# Shaping an antibody interface on a GIY-YIG domain-containing protein

The target, a GIY-YIG domain-containing protein from Ureibacillus: MTSSRKTTKNNKEKNVLIYVGPTVKGLSRYSSFIGGYPEIHNAHKENCPAFTTLFIEPERLIDFEKKLKNPNSVESAFYKNVEKYFSEVK

The starting antibody Fv: VH: EVQLVESGGGLVQPGGSLRLSCEASEITLSKYRMNWVRQAPGKGLEWVSIINLTGRINYADSVKGRFTISRDNSKNTMYLQMNSLRAEDTAVYYCARPSYGQSFSFWGQGTLVTVSS VL: QSVLTQPPSVSAAPGQKVTISCSGSSSDIEYSWVSWYQQLPGTAPKLLIYDNNKRASGIPDRFSGSKSGTSATLGITGLQTGDEADYYCGTVDLLTNAYVFGGGTKLTVL

A model of the two together, with the target as the first chain:
Amino acid sequence: MTSSRKTTKNNKEKNVLIYVGPTVKGLSRYSSFIGGYPEIHNAHKENCPAFTTLFIEPERLIDFEKKLKNPNSVESAFYKNVEKYFSEVK
Amino acid sequence: EVQLVESGGGLVQPGGSLRLSCEASEITLSKYRMNWVRQAPGKGLEWVSIINLTGRINYADSVKGRFTISRDNSKNTMYLQMNSLRAEDTAVYYCARPSYGQSFSFWGQGTLVTVSS
Amino acid sequence: QSVLTQPPSVSAAPGQKVTISCSGSSSDIEYSWVSWYQQLPGTAPKLLIYDNNKRASGIPDRFSGSKSGTSATLGITGLQTGDEADYYCGTVDLLTNAYVFGGGTKLTVL
Repeated sequence: MTSSRKTTKNNKEKNVLIYVGPTVKGLSRYSSFIGGYPEIHNAHKENCPAFTTLFIEPERLIDFEKKLKNPNSVESAFYKNVEKYFSEVK
Repeated sequence: EVQLVESGGGLVQPGGSLRLSCEASEITLSKYRMNWVRQAPGKGLEWVSIINLTGRINYADSVKGRFTISRDNSKNTMYLQMNSLRAEDTAVYYCARPSYGQSFSFWGQGTLVTVSS
Repeated sequence: QSVLTQPPSVSAAPGQKVTISCSGSSSDIEYSWVSWYQQLPGTAPKLLIYDNNKRASGIPDRFSGSKSGTSATLGITGLQTGDEADYYCGTVDLLTNAYVFGGGTKLTVL
């Protein structure tokens, strides 16, 4: 009876985030991350905290991208901070 | 248990210089982001400076250009070089370490800097 | 730079509940992470709450944090005379990458 084993429910809180920041080596714009913010990038989070604002839930993507196009928005300022940060990292 | 101990405070004239030290036990400072936070007598907390894991540095606008944070890994010690001191720099200076995110979990006891004629 | 606004003082009787507010902006509260600190007279600050609502190690559950929009709140229930202290909110401002504290709130337990 292999197939009647229970499944834990889960879990799903699928905590999926989409990266909407500038494409850099090892991290492309619109990459998806299951399980939330990718811990492999914790150094970027620590050195540039605004970096985390560019990982957003899929249902917020359209609204957030509209805000990024507004040069007066706080979201566009976060994007520019992250661009500047990556211009200093090699 | 982790301990952070500040030293080097004292009385100094306006325009003078002073170097504060923060020595750590039970942890290796180079593995953590390290901060200075100050508190003027009877006033609130003011963040001063950070040195990140990669050596990246940031300062509060009020001290930019006058203060320099640094770290000597061989002595497990962080420093704050304070130049061109002003009366408003009078405060207790704490070193502080975050343990999760940007919140400060560990604090030293503070060292008093008095800038007075 | 942004300023985090707290009431200068609050008071309540032992056993009662009090809340302390912290008001800011999109860059220092709404998108960021709020911490709360307790400073007893003559001591260094002590972390109570991090990441908006998580208690630091050893902090009893009568201390709580929450955040809504550009405002954060520290809640303290079951007040004790030993809770009489100054309380600060703190965040990283995501526009400047600088840390910022609120002006502080003195809690008096009557």

The site is mostly helical. VH meets target E46, N47, Y85 and E88, while VL covers a largely nonpolar patch around target P49, A50 and F78. Numbering is sequential along each chain, and residues without a VH or VL label belong to the target. Every structure and binding outcome here comes from computation, not experiment.

## The VL loops and VH position 52

The first candidate is VL Y31G + VL L94Y. VL Y31 lies against T53, E75 and F78 and hydrogen-bonds to E75, while VL L94 rests on P49, A50 and F78. Predicted binding is greatly reduced, and the model finds no reliable docking arrangement. Removing one ring and crowding in another may both disturb the fit around F78.

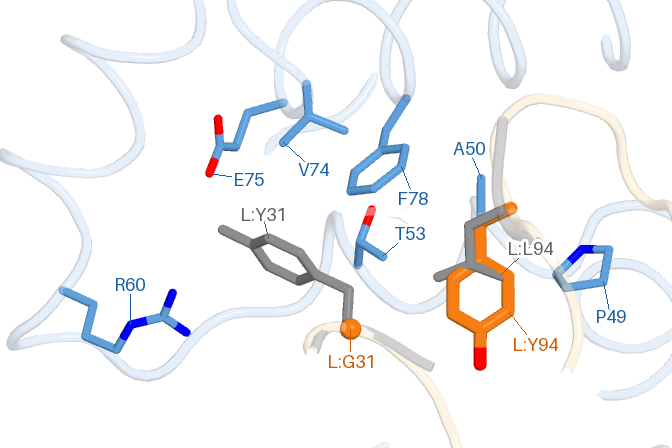
VL Y31G + VL L94Y overlaid on the earlier pose near P49, E75 and F78, with old side chains gray, new ones orange and target residues blue. The close-ups each come from a single predicted structure, whose polar contacts are dashed; the text goes by what most predictions agree on, which may be fewer bonds.

Returning to the start, VH N52D + VL L94F changes the asparagine touching N47 and the same leucine. This candidate is far less likely to bind, by the model, and its placement is uncertain. A rigid ring may fit poorly where leucine sits, and aspartate may be repelled by nearby E46.

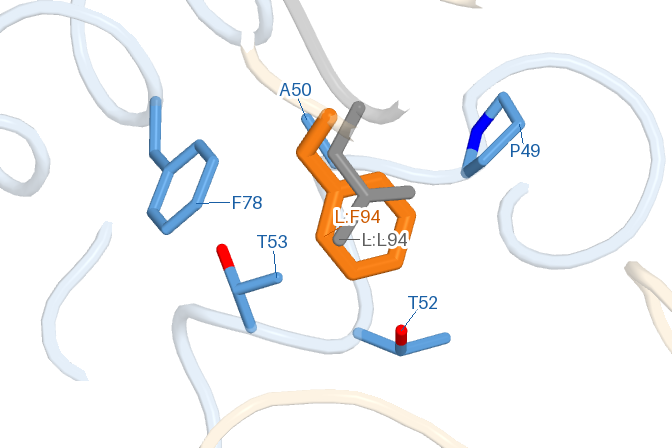
VL L94F with P49, A50 and F78.

VH N52K + VL L94R puts positive charges at those two positions, facing N47 and the P49 patch. The result is a poorer predicted binder. The lysine hydrogen-bonds to the E46 backbone and the arginine lies along P49, T53 and F78, but the antibody shifts and VH R56 loses Y85 and its salt bridge to E88. The new contacts apparently do not repay that loss.

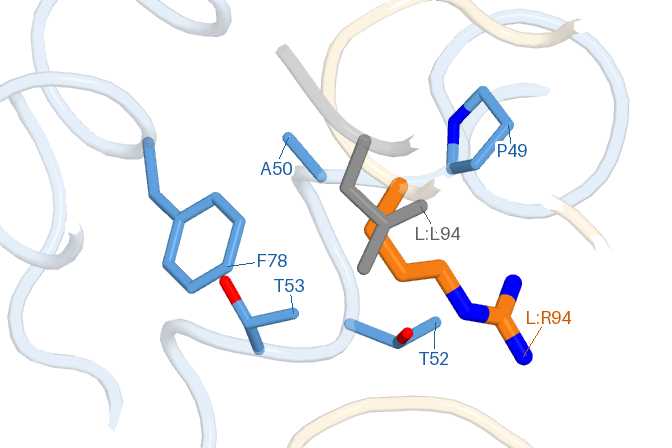
VL L94R beside P49, T53 and F78.

## The VH loops and CDR-L1

Next comes VH L53R + VH G101I. The leucine, in CDR-H2, only grazes E46, and the glycine, in CDR-H3, makes no lasting contact. Predicted binding is improved, and this becomes the best design so far. VH R53 forms a salt bridge with E46, and VH I101 settles against N42, K45 and E46, although VL L94 loses a backbone hydrogen bond to N81. Charge pairing and added buried surface could each contribute.

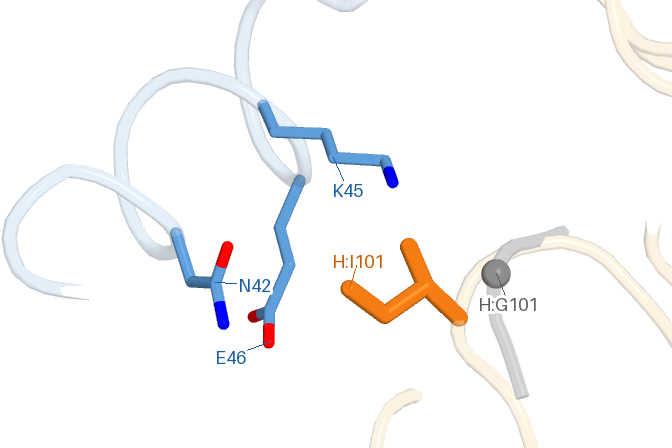
VH G101I with N42, K45 and E46.

On this new base, VH R33I + VH I101T alters the CDR-H1 arginine against E46 and the isoleucine spanning N42, K45 and E46. Predicted binding is essentially unchanged, so neither replacement is kept. VH I33 still touches E46, and VH T101 contacts and hydrogen-bonds to K45, perhaps making up for its smaller surface.

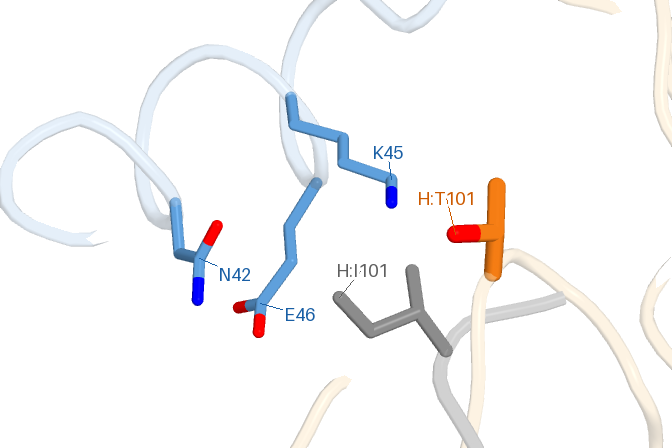
VH I101T near N42, K45 and E46.

VH R56N + VL W33Y replaces an arginine lying on N47 and Y85 and a tryptophan covering K45, P49 and T52. The model makes this candidate less likely to bind. The asparagine just brushes N47, and the tyrosine has no consistent contact. Both smaller side chains seem to fall short of the target.

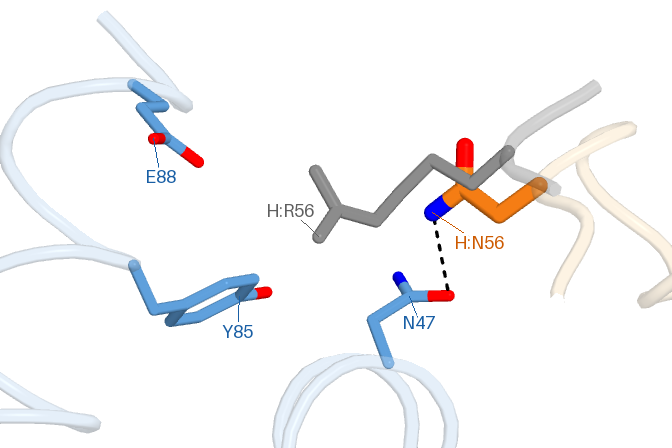
VH R56N with N47, Y85 and E88.

In VH R53N + VL Y31Q, the residues replaced are the salt-bridge partner of E46 and the tyrosine touching T53, F64, E75 and F78. This is a much poorer predicted binder. VH N53 hydrogen-bonds to N47 instead, and VL Q31 retains only F78. Neutral amides probably cannot stand in for a charge pair and a broad aromatic face.

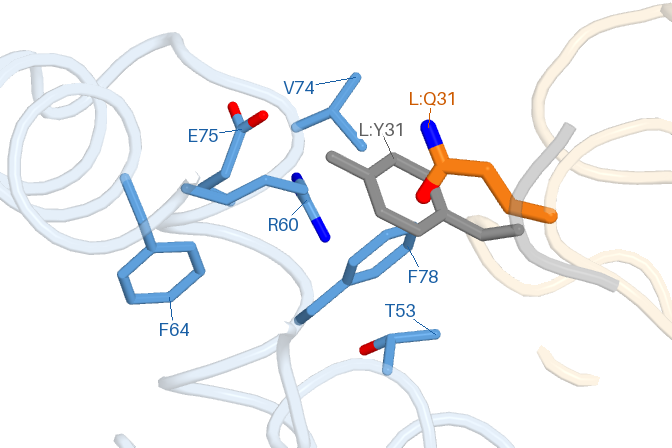
VL Y31Q among T53, F64, E75 and F78.

VH I101L + VL S27A varies the isoleucine on N42, K45 and E46 and a serine beside F78. Predicted binding stays about level, and the pair is set aside. The leucine contacts only K45, the alanine still meets F78, and VL gains hydrogen bonds to N81 while shedding other contacts. The serine hydroxyl looks dispensable, and VH 101 appears to accept several shapes.

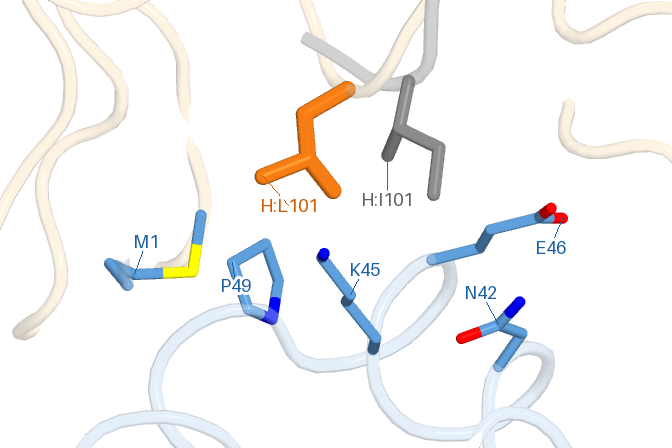
VH I101L beside N42, K45 and E46.

## CDR-H3, CDR-L3 and their neighbours

VH N52Q + VL L94N lengthens the amide now hydrogen-bonded to N47 and replaces the leucine on P49, A50 and F78. Predicted binding is sharply reduced, with no dependable model of the complex. Asparagine is close to leucine in size, so polarity may matter here as well as shape, though the VH replacement could also be responsible.

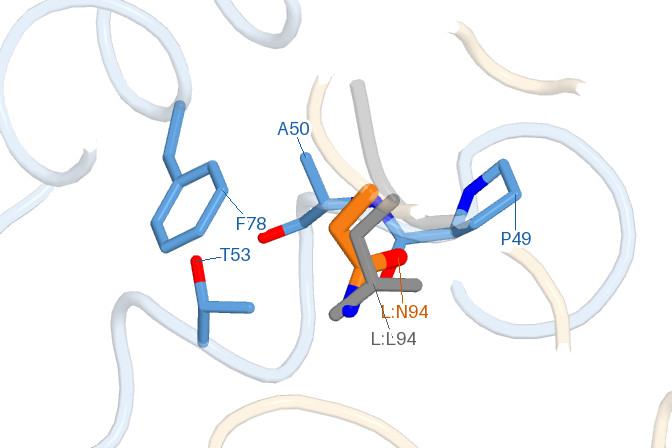
VL L94N with P49, A50 and F78.

Both replacements in VH S99L + VH Q102F fall in CDR-H3. The serine makes no stable contact, and the glutamine only skims K45, E46 and P49. This candidate is a better predicted binder and takes over as the best design so far. VH F102 lies against K45 and P49, while VL V92 loses touch with P49. A phenyl ring plausibly suits the proline ring and the hydrocarbon stem of lysine. VH L99 stays clear of the target, though it could help indirectly.

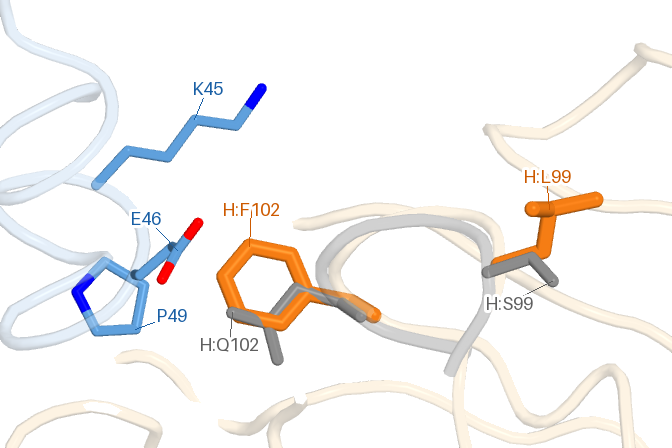
VH S99L + VH Q102F with K45, E46 and P49.

Building on that design, VH R33M + VL N97S changes residues touching E46 and P49, respectively. Predicted binding is reduced. Both new side chains keep those partners, but VH F102 slips off K45. Lost charge alone is a weak explanation, since isoleucine was tolerated at VH 33 in an earlier pairing.

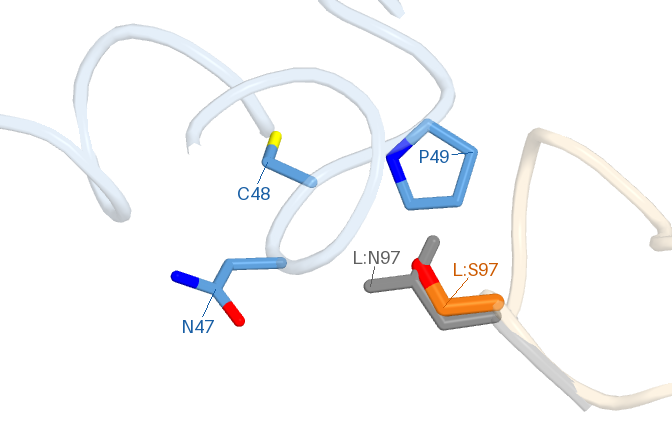
VL N97S near N47, C48 and P49.

VH Y100N + VL D93E alters a residue in each third CDR, neither in regular contact with the target. By the model, the candidate is much less likely to bind. The new residues make no lasting contact either, yet VL W33 loses K45 and P49, and VH R56 loses Y85. Direct contacts do not explain this; the original residues may support the shapes of the loops.

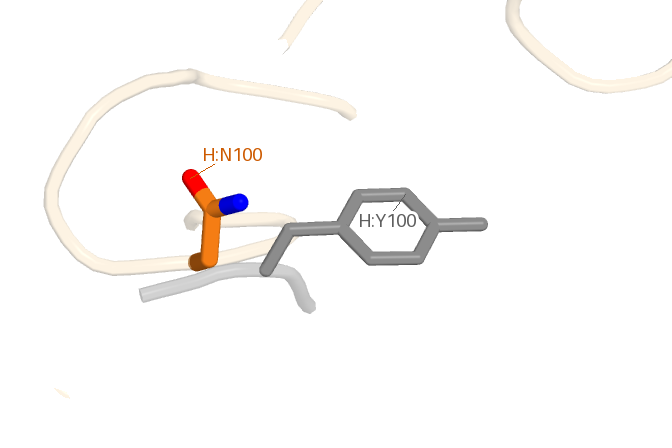
VH Y100N, with no target residue close enough to be drawn.

VL L94Q + VL L95K replaces adjacent leucines, one on P49, A50 and F78, the other on V74 and F78. Predicted binding is heavily reduced. The glutamine keeps its predecessor's partners and hydrogen-bonds to the A50 backbone, but the lysine leaves V74 and F78 for A77. VL Y31 also loses T53 and E75, bonding to R60 instead. Polar groups are probably costly on this oily patch, even when they find a hydrogen bond.

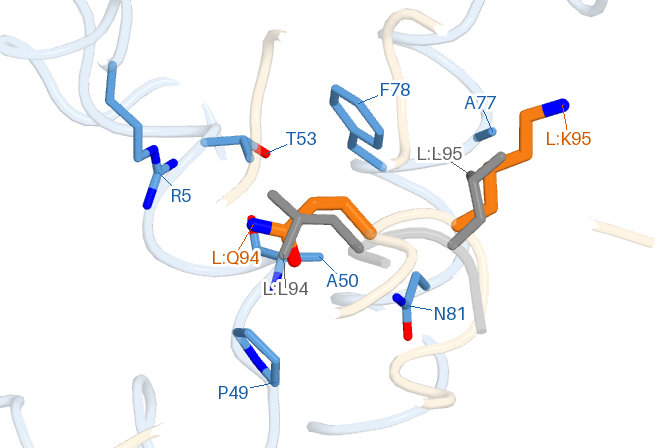
VL L94Q + VL L95K around P49, A50, A77 and F78.

VH R56T + VL Y31F changes the arginine that touches N47 and Y85 and pairs with E88, and removes the hydroxyl from the tyrosine bonded to E75. The model rates this a poorer binder. The threonine hardly reaches N47, and the phenylalanine keeps T53 and F78 but loses F64 and E75. Either lost polar interaction could account for the decline.

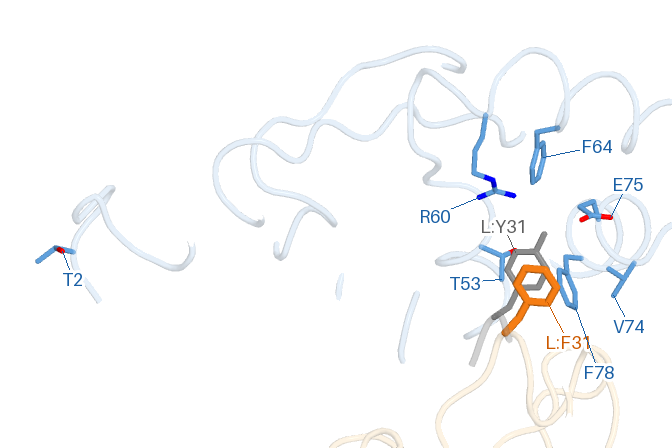
VL Y31F with T53, F64, E75 and F78.

VH T54S + VL N97S trims a threonine at the fringe of N47 and the asparagine on P49. Predicted binding is about the same, and neither replacement is adopted. VH S54 hydrogen-bonds to N47, while VL S97 only brushes C48 and P49. This points tentatively to VH R33M as the cause of the earlier decline with VL N97S, unless the new hydrogen bond masks a cost.

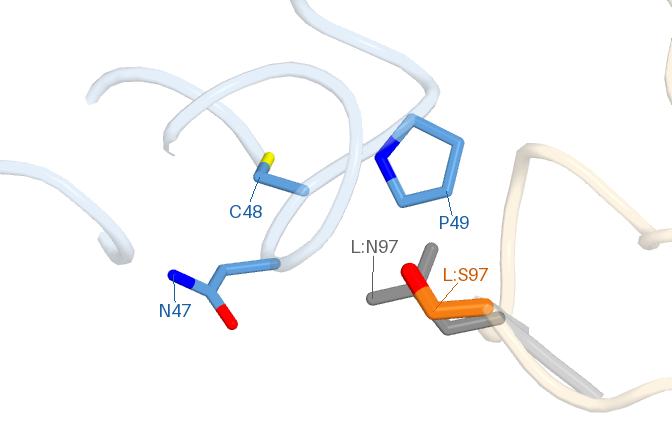
VL N97S beside C48 and P49.

VH F102Y + VL L94D adds a hydroxyl to the ring on K45 and P49 and replaces the leucine on P49, A50 and F78. The candidate is a far poorer predicted binder, and the model cannot place it with confidence. Burying a carboxylate against nonpolar residues is a likely cause.

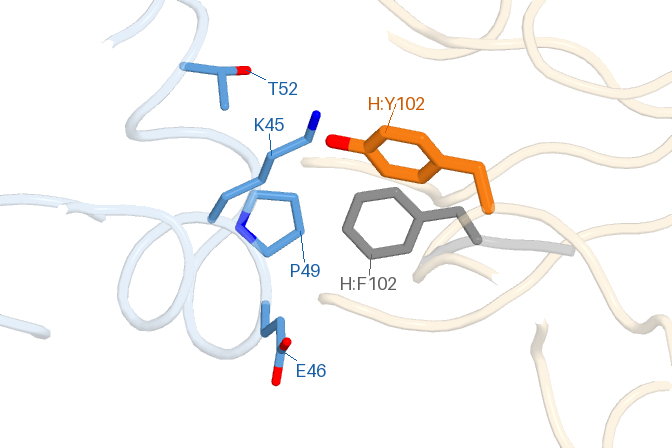
VH F102Y overlaid on the earlier pose, with K45, E46, P49 and T52.

VH F102W + VL L94D instead enlarges the ring on K45 and P49, with the same aspartate in place of leucine. Predicted binding is again greatly reduced, and no reliable complex emerges. The shared VL L94D is the simplest explanation, leaving the merits of tyrosine and tryptophan at VH 102 unresolved.

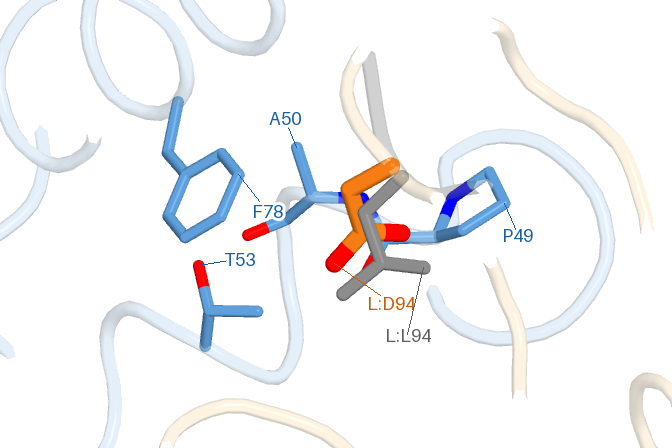
VL L94D with P49, A50, T53 and F78.

## The interface as a whole

The best design overall carries VH L53R + VH S99L + VH G101I + VH Q102F, with VL unchanged. Its interface is confidently modelled, and it is a far better predicted binder than the start.

Its sequence: VH: EVQLVESGGGLVQPGGSLRLSCEASEITLSKYRMNWVRQAPGKGLEWVSIINRTGRINYADSVKGRFTISRDNSKNTMYLQMNSLRAEDTAVYYCARPLYIFSFSFWGQGTLVTVSS VL: QSVLTQPPSVSAAPGQKVTISCSGSSSDIEYSWVSWYQQLPGTAPKLLIYDNNKRASGIPDRFSGSKSGTSATLGITGLQTGDEADYYCGTVDLLTNAYVFGGGTKLTVL

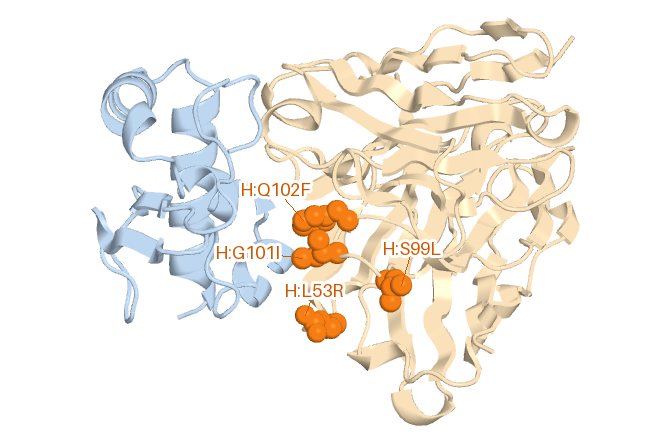
The final complex, with the target pale blue, the binder pale orange and side chains that differ from the start shown as orange spheres.

The predictions favor nonpolar cover for P49, A50, V74 and F78, supplied by leucines at VL 94 and VL 95. Every aromatic, polar or charged replacement at VL 94 accompanies reduced predicted binding, though none is tested alone. Beside them, the model prefers tyrosine at VL 31, offering a ring to F78 and a hydroxyl to E75, and tryptophan at VL 33 to reach P49 and T52.

On VH, the predictions favor long, positive side chains facing the target's acids: arginine at 53 for E46 and at 56 for E88. Phenylalanine at VH 102 covers K45 and P49, while VH 101 accepts isoleucine, leucine or threonine against K45. The changes to avoid, on this paired evidence, are shortening those arginines, bringing polar groups onto the F78 patch, and assuming that residues off the interface, such as VH Y100 and VL D93, are free to vary.